# Designing a minibinder for a MoaD/ThiS family protein

The target is a MoaD/ThiS family protein from Burkholderiales.

Target sequence: MSLPNDPDDAPTSLSFTVTVNAQARTLPAASTLADLMALIGETSTATAPATATAVNGEFVPISRRAARTLREGDQVTCFQLIVGG

Starting binder sequence: SSSSTYAFLILPNNKVVPAVAPNQPPVEIPKKVQEVSKEFLKKNNIKLTEDDPIEIFISPKGVQVHLGSDDPSEELKKLLEELAEKIKKILEEQ

Computed backbone of the complex, before any changes:
């Protein structure tokens, strides 16, 4: 019993769009940066690097992600760890 | 460019890892910043876990240092601010 869980089916006024590394993503209203990071982690393989994030050019530490509510047009940057350099 | 923004993390065993935005060139973390950060953590007995790295953010606005997942005590918060000032001074000397 597995259902495809693709959020592509709810384009209402109760959702909004942000960019994540220049790629558009639609989120339910009142989503936080922590919600976005959980959504991204759910769809990626479990290489669990702690990443740094910024919203509109301002760093948001991990401890503050749950308090950072996202809005229409926010530009989220996920910084990638440079491993093996 | 003077508008560069980057971060790095300090992980257990004093492993220092840079984090850069997509489409930006890699940024080398100055060895003195790494050494001062490691010595600061050791001197103040700051212990790290895999889930609780030190995050160091560097931007034109300055340097910020945060503990990842924990809400730090006032004493720890003051220590992290002190580390941020030390890093800022090192970067200004370059």
């Amino acid at each position: 019993m597995s259902l495809p869980n693709d959020p592509d089916d709810a384009p209402t006024s109760l959702s909004f769009t942000v960019t994540v590394n220049a790629q558009a993503r639609t989120l339910p209203a009142a989503s936080t940066l922590a919600d976005l990071m959980a959504l991204i982690g759910e769809t990626s393989t479990a290489t669990a690097p702690a990443t740094a994030t910024a919203v509109n050019g301002e760093f948001v530490p991990i401890s503050r992600r749950a308090a950072r509510t996202l809005r229409e047009g926010d530009q989220v940057t996920c910084f990638q760890l440079i491993v093996g350099g | 460019s003077s508008s560069s923004t980057y971060a790095f993390l300090i992980l257990p065993n004093n492993k220092v890892v840079p984090a850069v935005a997509p489409n930006q060139p890699p940024v080398e973390i100055p060895k003195k910043v790494q050494e001062v950060s490691k010595e600061f953590l050791k001197k103040n007995n700051i212990k790290l876990t895999e889930d609780d790295p030190i995050e160091i953010f560097i931007s034109p606005k300055g340097v910020q240092v945060h503990l990842g997942s924990d809400d730090p005590s006032e004493e720890l918060k003051k220590l992290l601010e002190e580390l941020a000032e030390k890093i800022k001074k090192i970067l200004e000397e370059q």

Nothing here has been measured in a lab: every structure and every effect on binding is a computed prediction.

## Step 1: V20R

Q: Does V20R leave the binder's affinity intact?

A: No, predicted affinity drops. The mutation replaces a compact, hydrophobic valine in the binder's second strand with a long, positively charged arginine. Neither version can be placed reliably on the target, so there are no contacts to explain the loss. The starting design remains the running best.

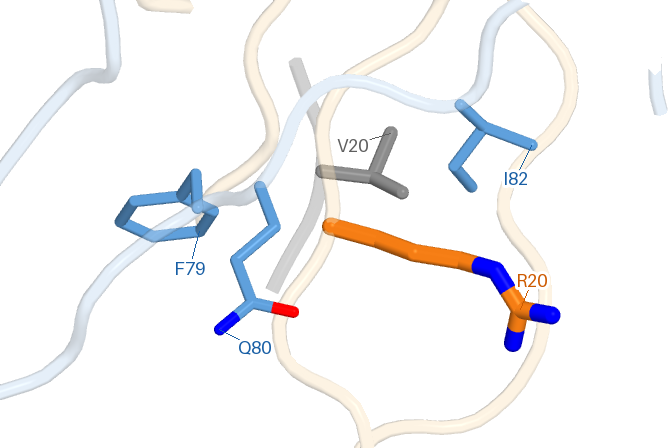
V20R beside target residues F79, Q80 and I82, with the old side chain in gray, the new one in orange and the target's residues in blue. These views use one predicted model apiece and draw its polar contacts as dashes; some don't hold up in repeat predictions, and the text doesn't count them.

## Step 2: A19L

Q: How does A19L alter the interaction between binder and target?

A: The modelled interaction is enhanced. With alanine at this second-strand position, the binder has no well-defined docking arrangement. With leucine it gains one, and L19 rests against target A50, T51, A52, F79, Q80 and L81. The larger side chain probably fills a mostly nonpolar space between these two stretches of the target. A19L is carried forward.

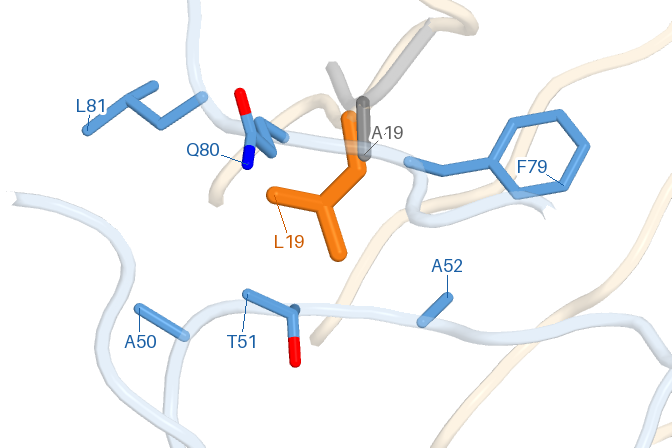
A19L with target residues A50, T51, A52, F79, Q80 and L81.

## Step 3: H66E

Q: How would H66E change the binder's engagement with the target?

A: It is predicted to strengthen engagement. Histidine, in the binder's fourth strand, touches only target P61. Glutamate keeps that contact, reaches target F59 and forms a salt bridge with target R64, a pairing of opposite charges that plausibly drives the gain.

Other contacts shift too. Binder E55 and Q64 now meet target F59 while binder T5 leaves it, and binder F57 trades target V60 and P61 for F79. H66E joins the running best.

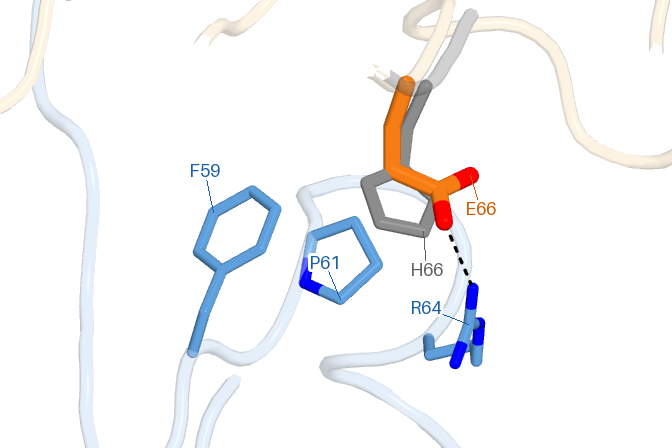
H66E with target residues F59, P61 and R64.

## Step 4: P53F

Q: After P53F, does the binder hold the target more or less avidly?

A: Far less avidly, the prediction suggests. P53 sits in a binder loop against target I62, and with phenylalanine there the binder's placement becomes uncertain. In this background, the loop may miss proline's rigidity or struggle to fit the larger ring. The mutation is dropped.

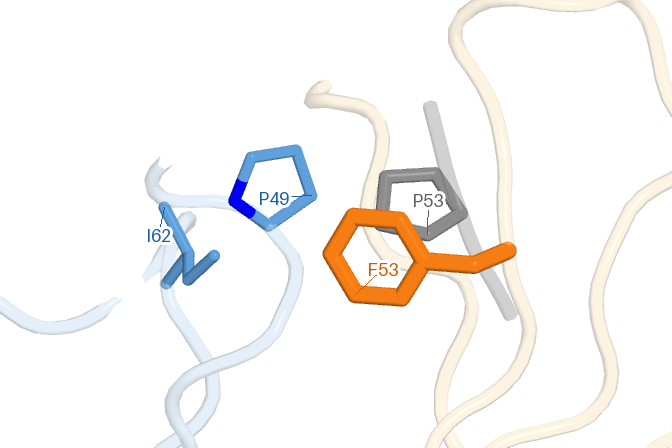
P53F with target residues P49 and I62.

## Step 5: P53A, F57E and Q64L

Q: What do P53A, F57E and Q64L together do to affinity?

A: They lower predicted affinity sharply. In the running best, loop residue P53 meets target I62, third-strand F57 lies against target A54, F59 and F79, and fourth-strand Q64 touches target F59. The variant has no dependable binding arrangement. Putting a charge where F57 covers a hydrophobic patch is a reasonable suspect, but the three effects cannot be separated. None of the mutations is kept.

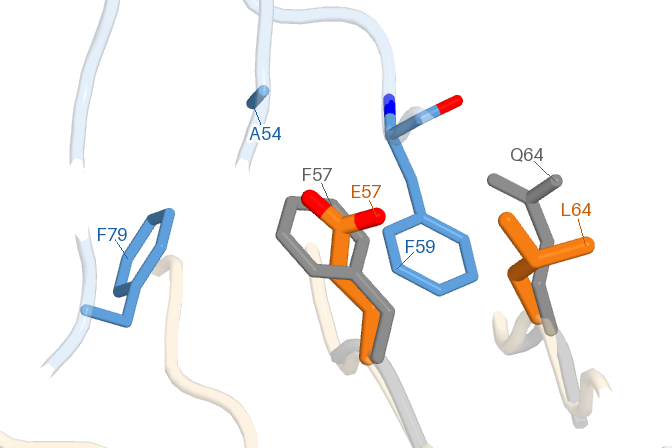
F57E and Q64L, overlaid on the earlier design's pose, with target residues A54, F59 and F79.

## Step 6: P18I

Q: Is binding better after P18I, or not?

A: It is not; predicted binding is worse. Proline, in the binder's second strand, only grazes target Q80, L81 and I82. Isoleucine makes firmer contact with I82, but binder Q64 loses target F59. The local gain may come at the cost of the fit elsewhere. P18 stays.

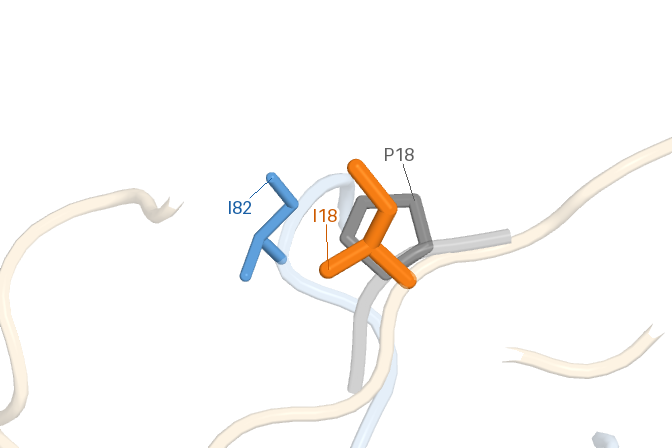
P18I with target residue I82.

## Step 7: L9H

Q: Does L9H leave the binder's affinity unchanged?

A: No, computed affinity actually increases. Leucine and histidine both lean on target A50 from the binder's first strand, so the contacts do not explain the difference. A more polar side chain of moderate size may simply suit this spot. L9H is carried forward.

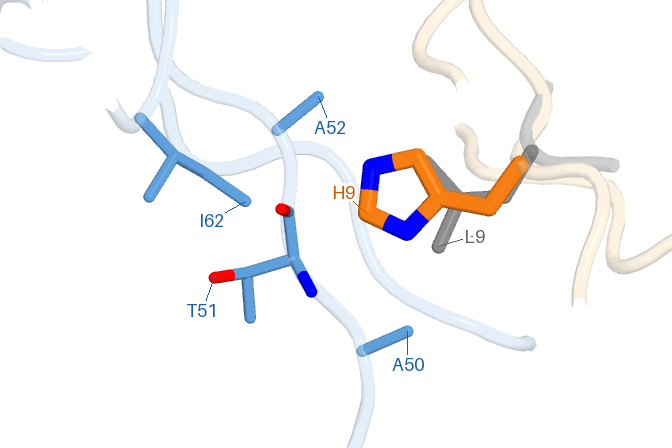
L9H with target residues A50, T51, A52 and I62.

## Step 8: A7M

Q: How does A7M alter the interaction with the target?

A: The predicted interaction is greatly diminished. Alanine, in the binder's first strand, just brushes target A52, whereas methionine presses against target A52, F59 and F79. Binder L19 and F57 already cover those residues between them, so the long side chain may crowd an occupied space. The running best keeps A7.

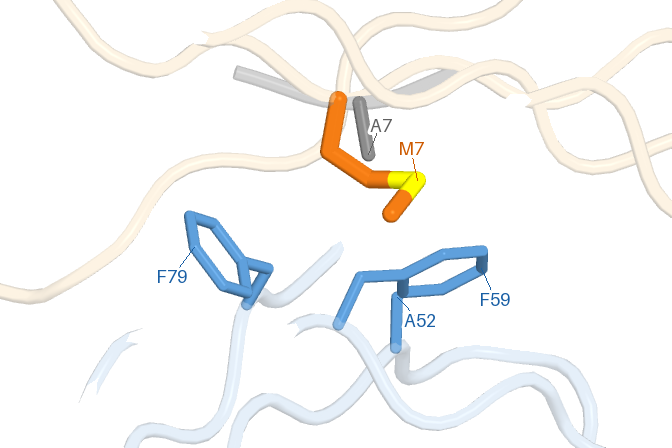
A7M with target residues A52, F59 and F79.

## Step 9: H9Y

Q: How would H9Y change the binder's engagement?

A: It weakens modelled engagement by a wide margin. Tyrosine retains histidine's contact with target A50, adds one with target T51 and hydrogen bonds to the T51 backbone. Those additions do not account for the loss, though the ring may be too large for a site that accepts leucine and histidine. H9 is retained.

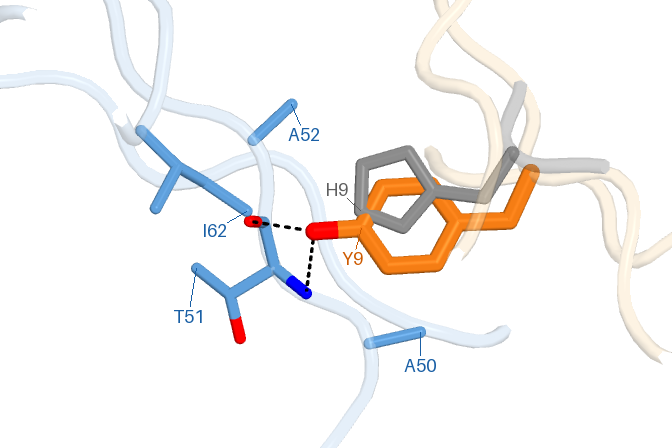
H9Y with target residues A50, T51, A52 and I62.

## Step 10: P22Y

Q: After P22Y, does the binder bind more or less avidly?

A: Apparently neither; predicted binding looks about the same. From this binder loop, both proline and tyrosine touch target N21. The aromatic ring finds no additional partner, which may be why it adds nothing. The running best keeps P22.

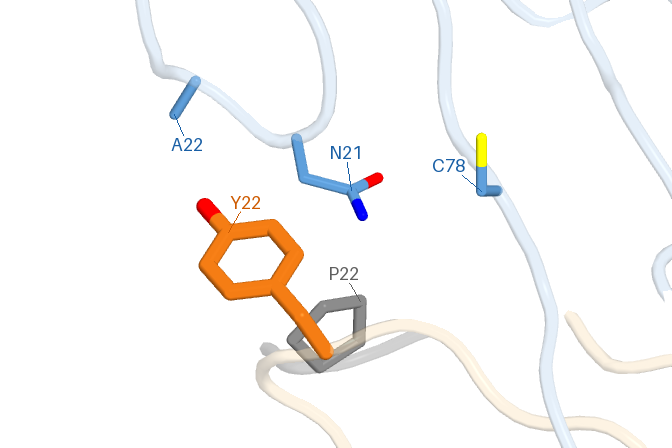
P22Y with target residues N21, A22 and C78.

## Step 11: L19I

Q: What does L19I do to the binder's affinity?

A: It lowers expected affinity drastically. Leucine spans target A50 to A52 and F79 to L81, while isoleucine leaves the binder without a clear docking position. The two are equal in size, but isoleucine branches closer to the backbone. Since alanine also gave no clear placement, the site seems to need leucine's shape as well as its bulk. L19 stays.

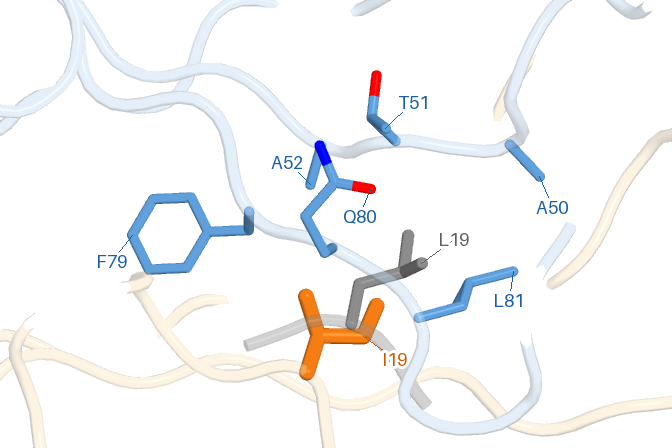
L19I with target residues A50, T51, A52, F79, Q80 and L81.

## Step 12: I10V, P53F and G68A

Q: Is binding better after I10V, P53F and G68A, or not?

A: No, it is predicted to be worse. Binder position 10, in the first strand, has no consistent target contact either way. In the loops, F53 keeps proline's contact with target I62 and adds target P49, while A68 loses glycine's faint touch on target S63. Binder A7 also picks up target F79.

The binder docks with F53 here, unlike in step 4, so that residue's effect appears to depend on its surroundings. It may still be the liability, but this step cannot assign blame. The combination is discarded.

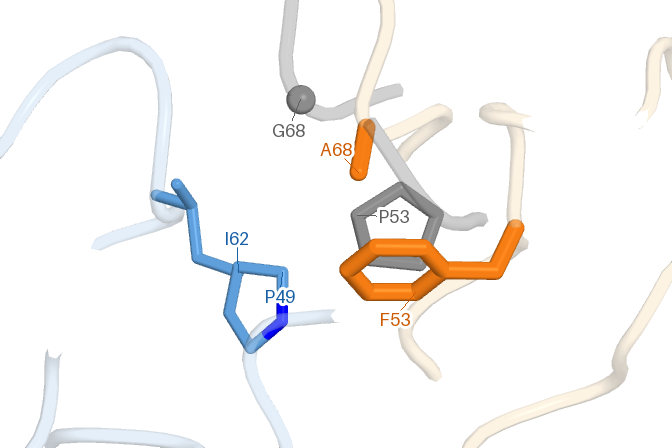
P53F and G68A with target residues P49 and I62.

## Step 13: G68S

Q: Does G68S leave the binder's affinity intact?

A: Yes, predicted affinity is essentially intact. Glycine in this binder loop skims target S63. Serine instead settles against target I62, while binder P53 loses its own contact with I62, so the two changes may cancel. G68S is not adopted.

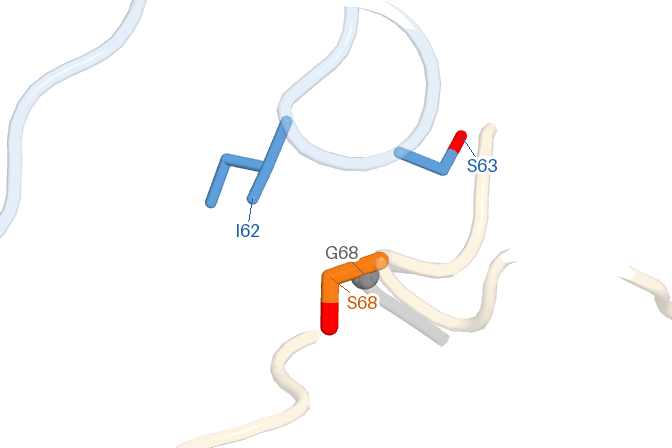
G68S with target residues I62 and S63.

## Step 14: V17A

Q: How does V17A alter the interaction between the two proteins?

A: The computed interaction is diminished. Valine, in the binder's second strand, sits against target L81, which the shorter alanine hardly reaches. Elsewhere, binder T5 and A7 replace E55 and Q64 on target F59, and binder F57 exchanges target F79 for P61. Trimming one hydrophobic support seems to let the binder shift. V17 remains.

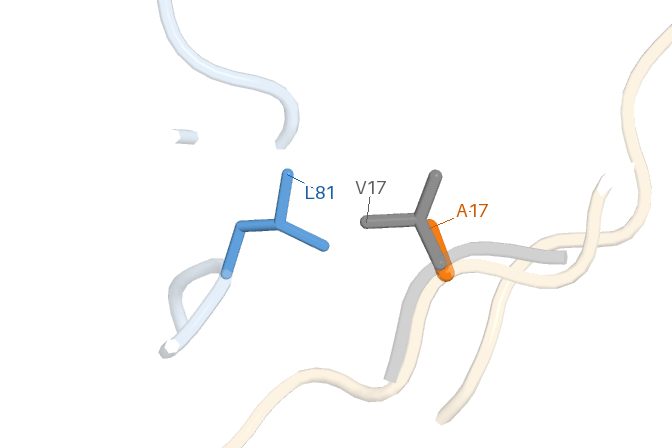
V17A with target residue L81.

## Step 15: T5P, S37T and G68A

Q: How would T5P, S37T and G68A change engagement with the target?

A: Together they strengthen predicted engagement. At binder loop position 5, proline keeps threonine's contact with target F79. Position 37, in the binder's first helix, makes no lasting target contact before or after. A68 lies against target I62, where glycine only skimmed S63, and binder L19 gives up target L81.

Proline may stiffen its loop and alanine may add useful nonpolar contact, but no mutation is tested alone, and A68 made no such contact in step 12. All three are carried forward.

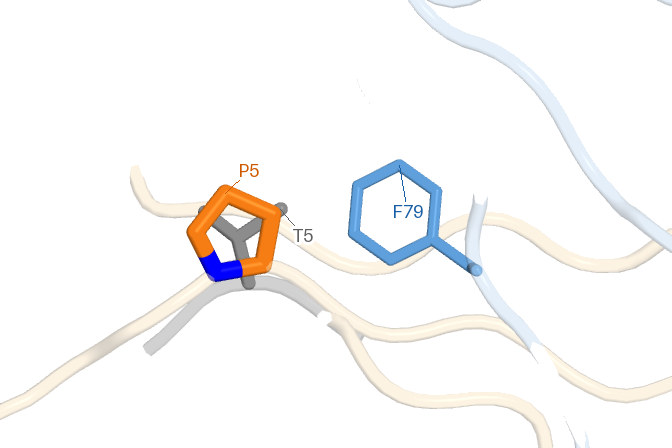
T5P with target residue F79.

## Step 16: E66M

Q: After E66M, does the binder bind more or less avidly?

A: Less avidly, according to the prediction. Methionine still touches target P61 but loses glutamate's contact with target F59 and its salt bridge to target R64. Binder L19 regains target L81, which evidently does not compensate. Glutamate has now outperformed both histidine and methionine, suggesting that its negative charge matters. E66 stays.

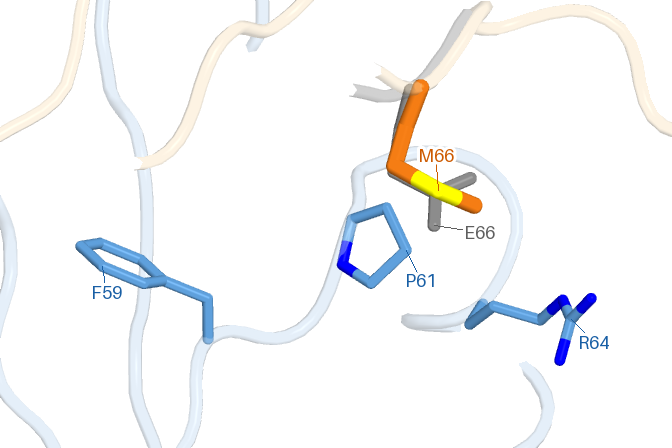
E66M with target residues F59, P61 and R64.

## The resulting design

The best design overall comes from step 15 and carries T5P, L9H, A19L, S37T, H66E and G68A. It is predicted to bind far better than the start, with a confidently modelled interface.

Final sequence: SSSSPYAFHILPNNKVVPLVAPNQPPVEIPKKVQEVTKEFLKKNNIKLTEDDPIEIFISPKGVQVELASDDPSEELKKLLEELAEKIKKILEEQ

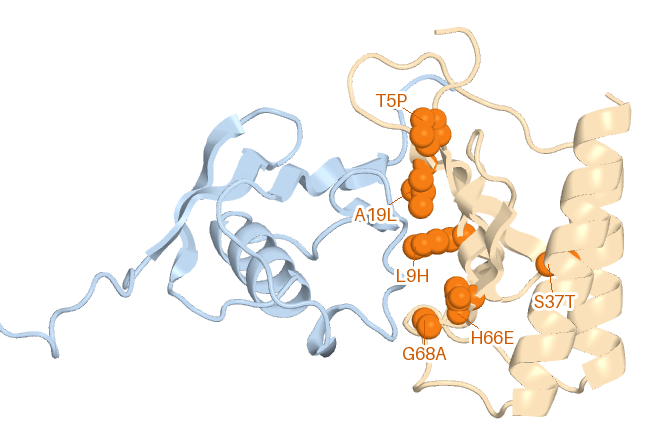
The whole final complex, with the target in pale blue, the binder in pale orange and the side chains that differ from the start as orange spheres.

## What this target wants from a binder

The predictions favor a hydrophobic binder strand running along target F79 to I82. Its key residue is leucine at 19, which also reaches target A50 to A52. Beside it, binder V17 and P18 cover target L81, and binder V20 meets target I82 while forming a backbone-to-backbone hydrogen bond with target Q80.

Around target F59 to R64, they favor glutamate at binder position 66, paired with R64. The best model also has binder F57 across target F59 and F79, binder P5 on F79, and binder E55 and Q64 on F59. The binder's compact P53 and A68 rest on target I62, and hydrogen bonds link binder E55 to the I62 backbone and the binder's L67 backbone to target S63. Most of these supporting roles are not tested individually.

Near target A50 and A52, the predictions prefer histidine at binder position 9 and a small alanine at 7. They argue against tyrosine at 9 and methionine at 7, even though both add contacts. They also disfavor alanine at 17, isoleucine at 18, alanine or isoleucine at 19, arginine at 20, phenylalanine at 53 and removing the negative charge at 66.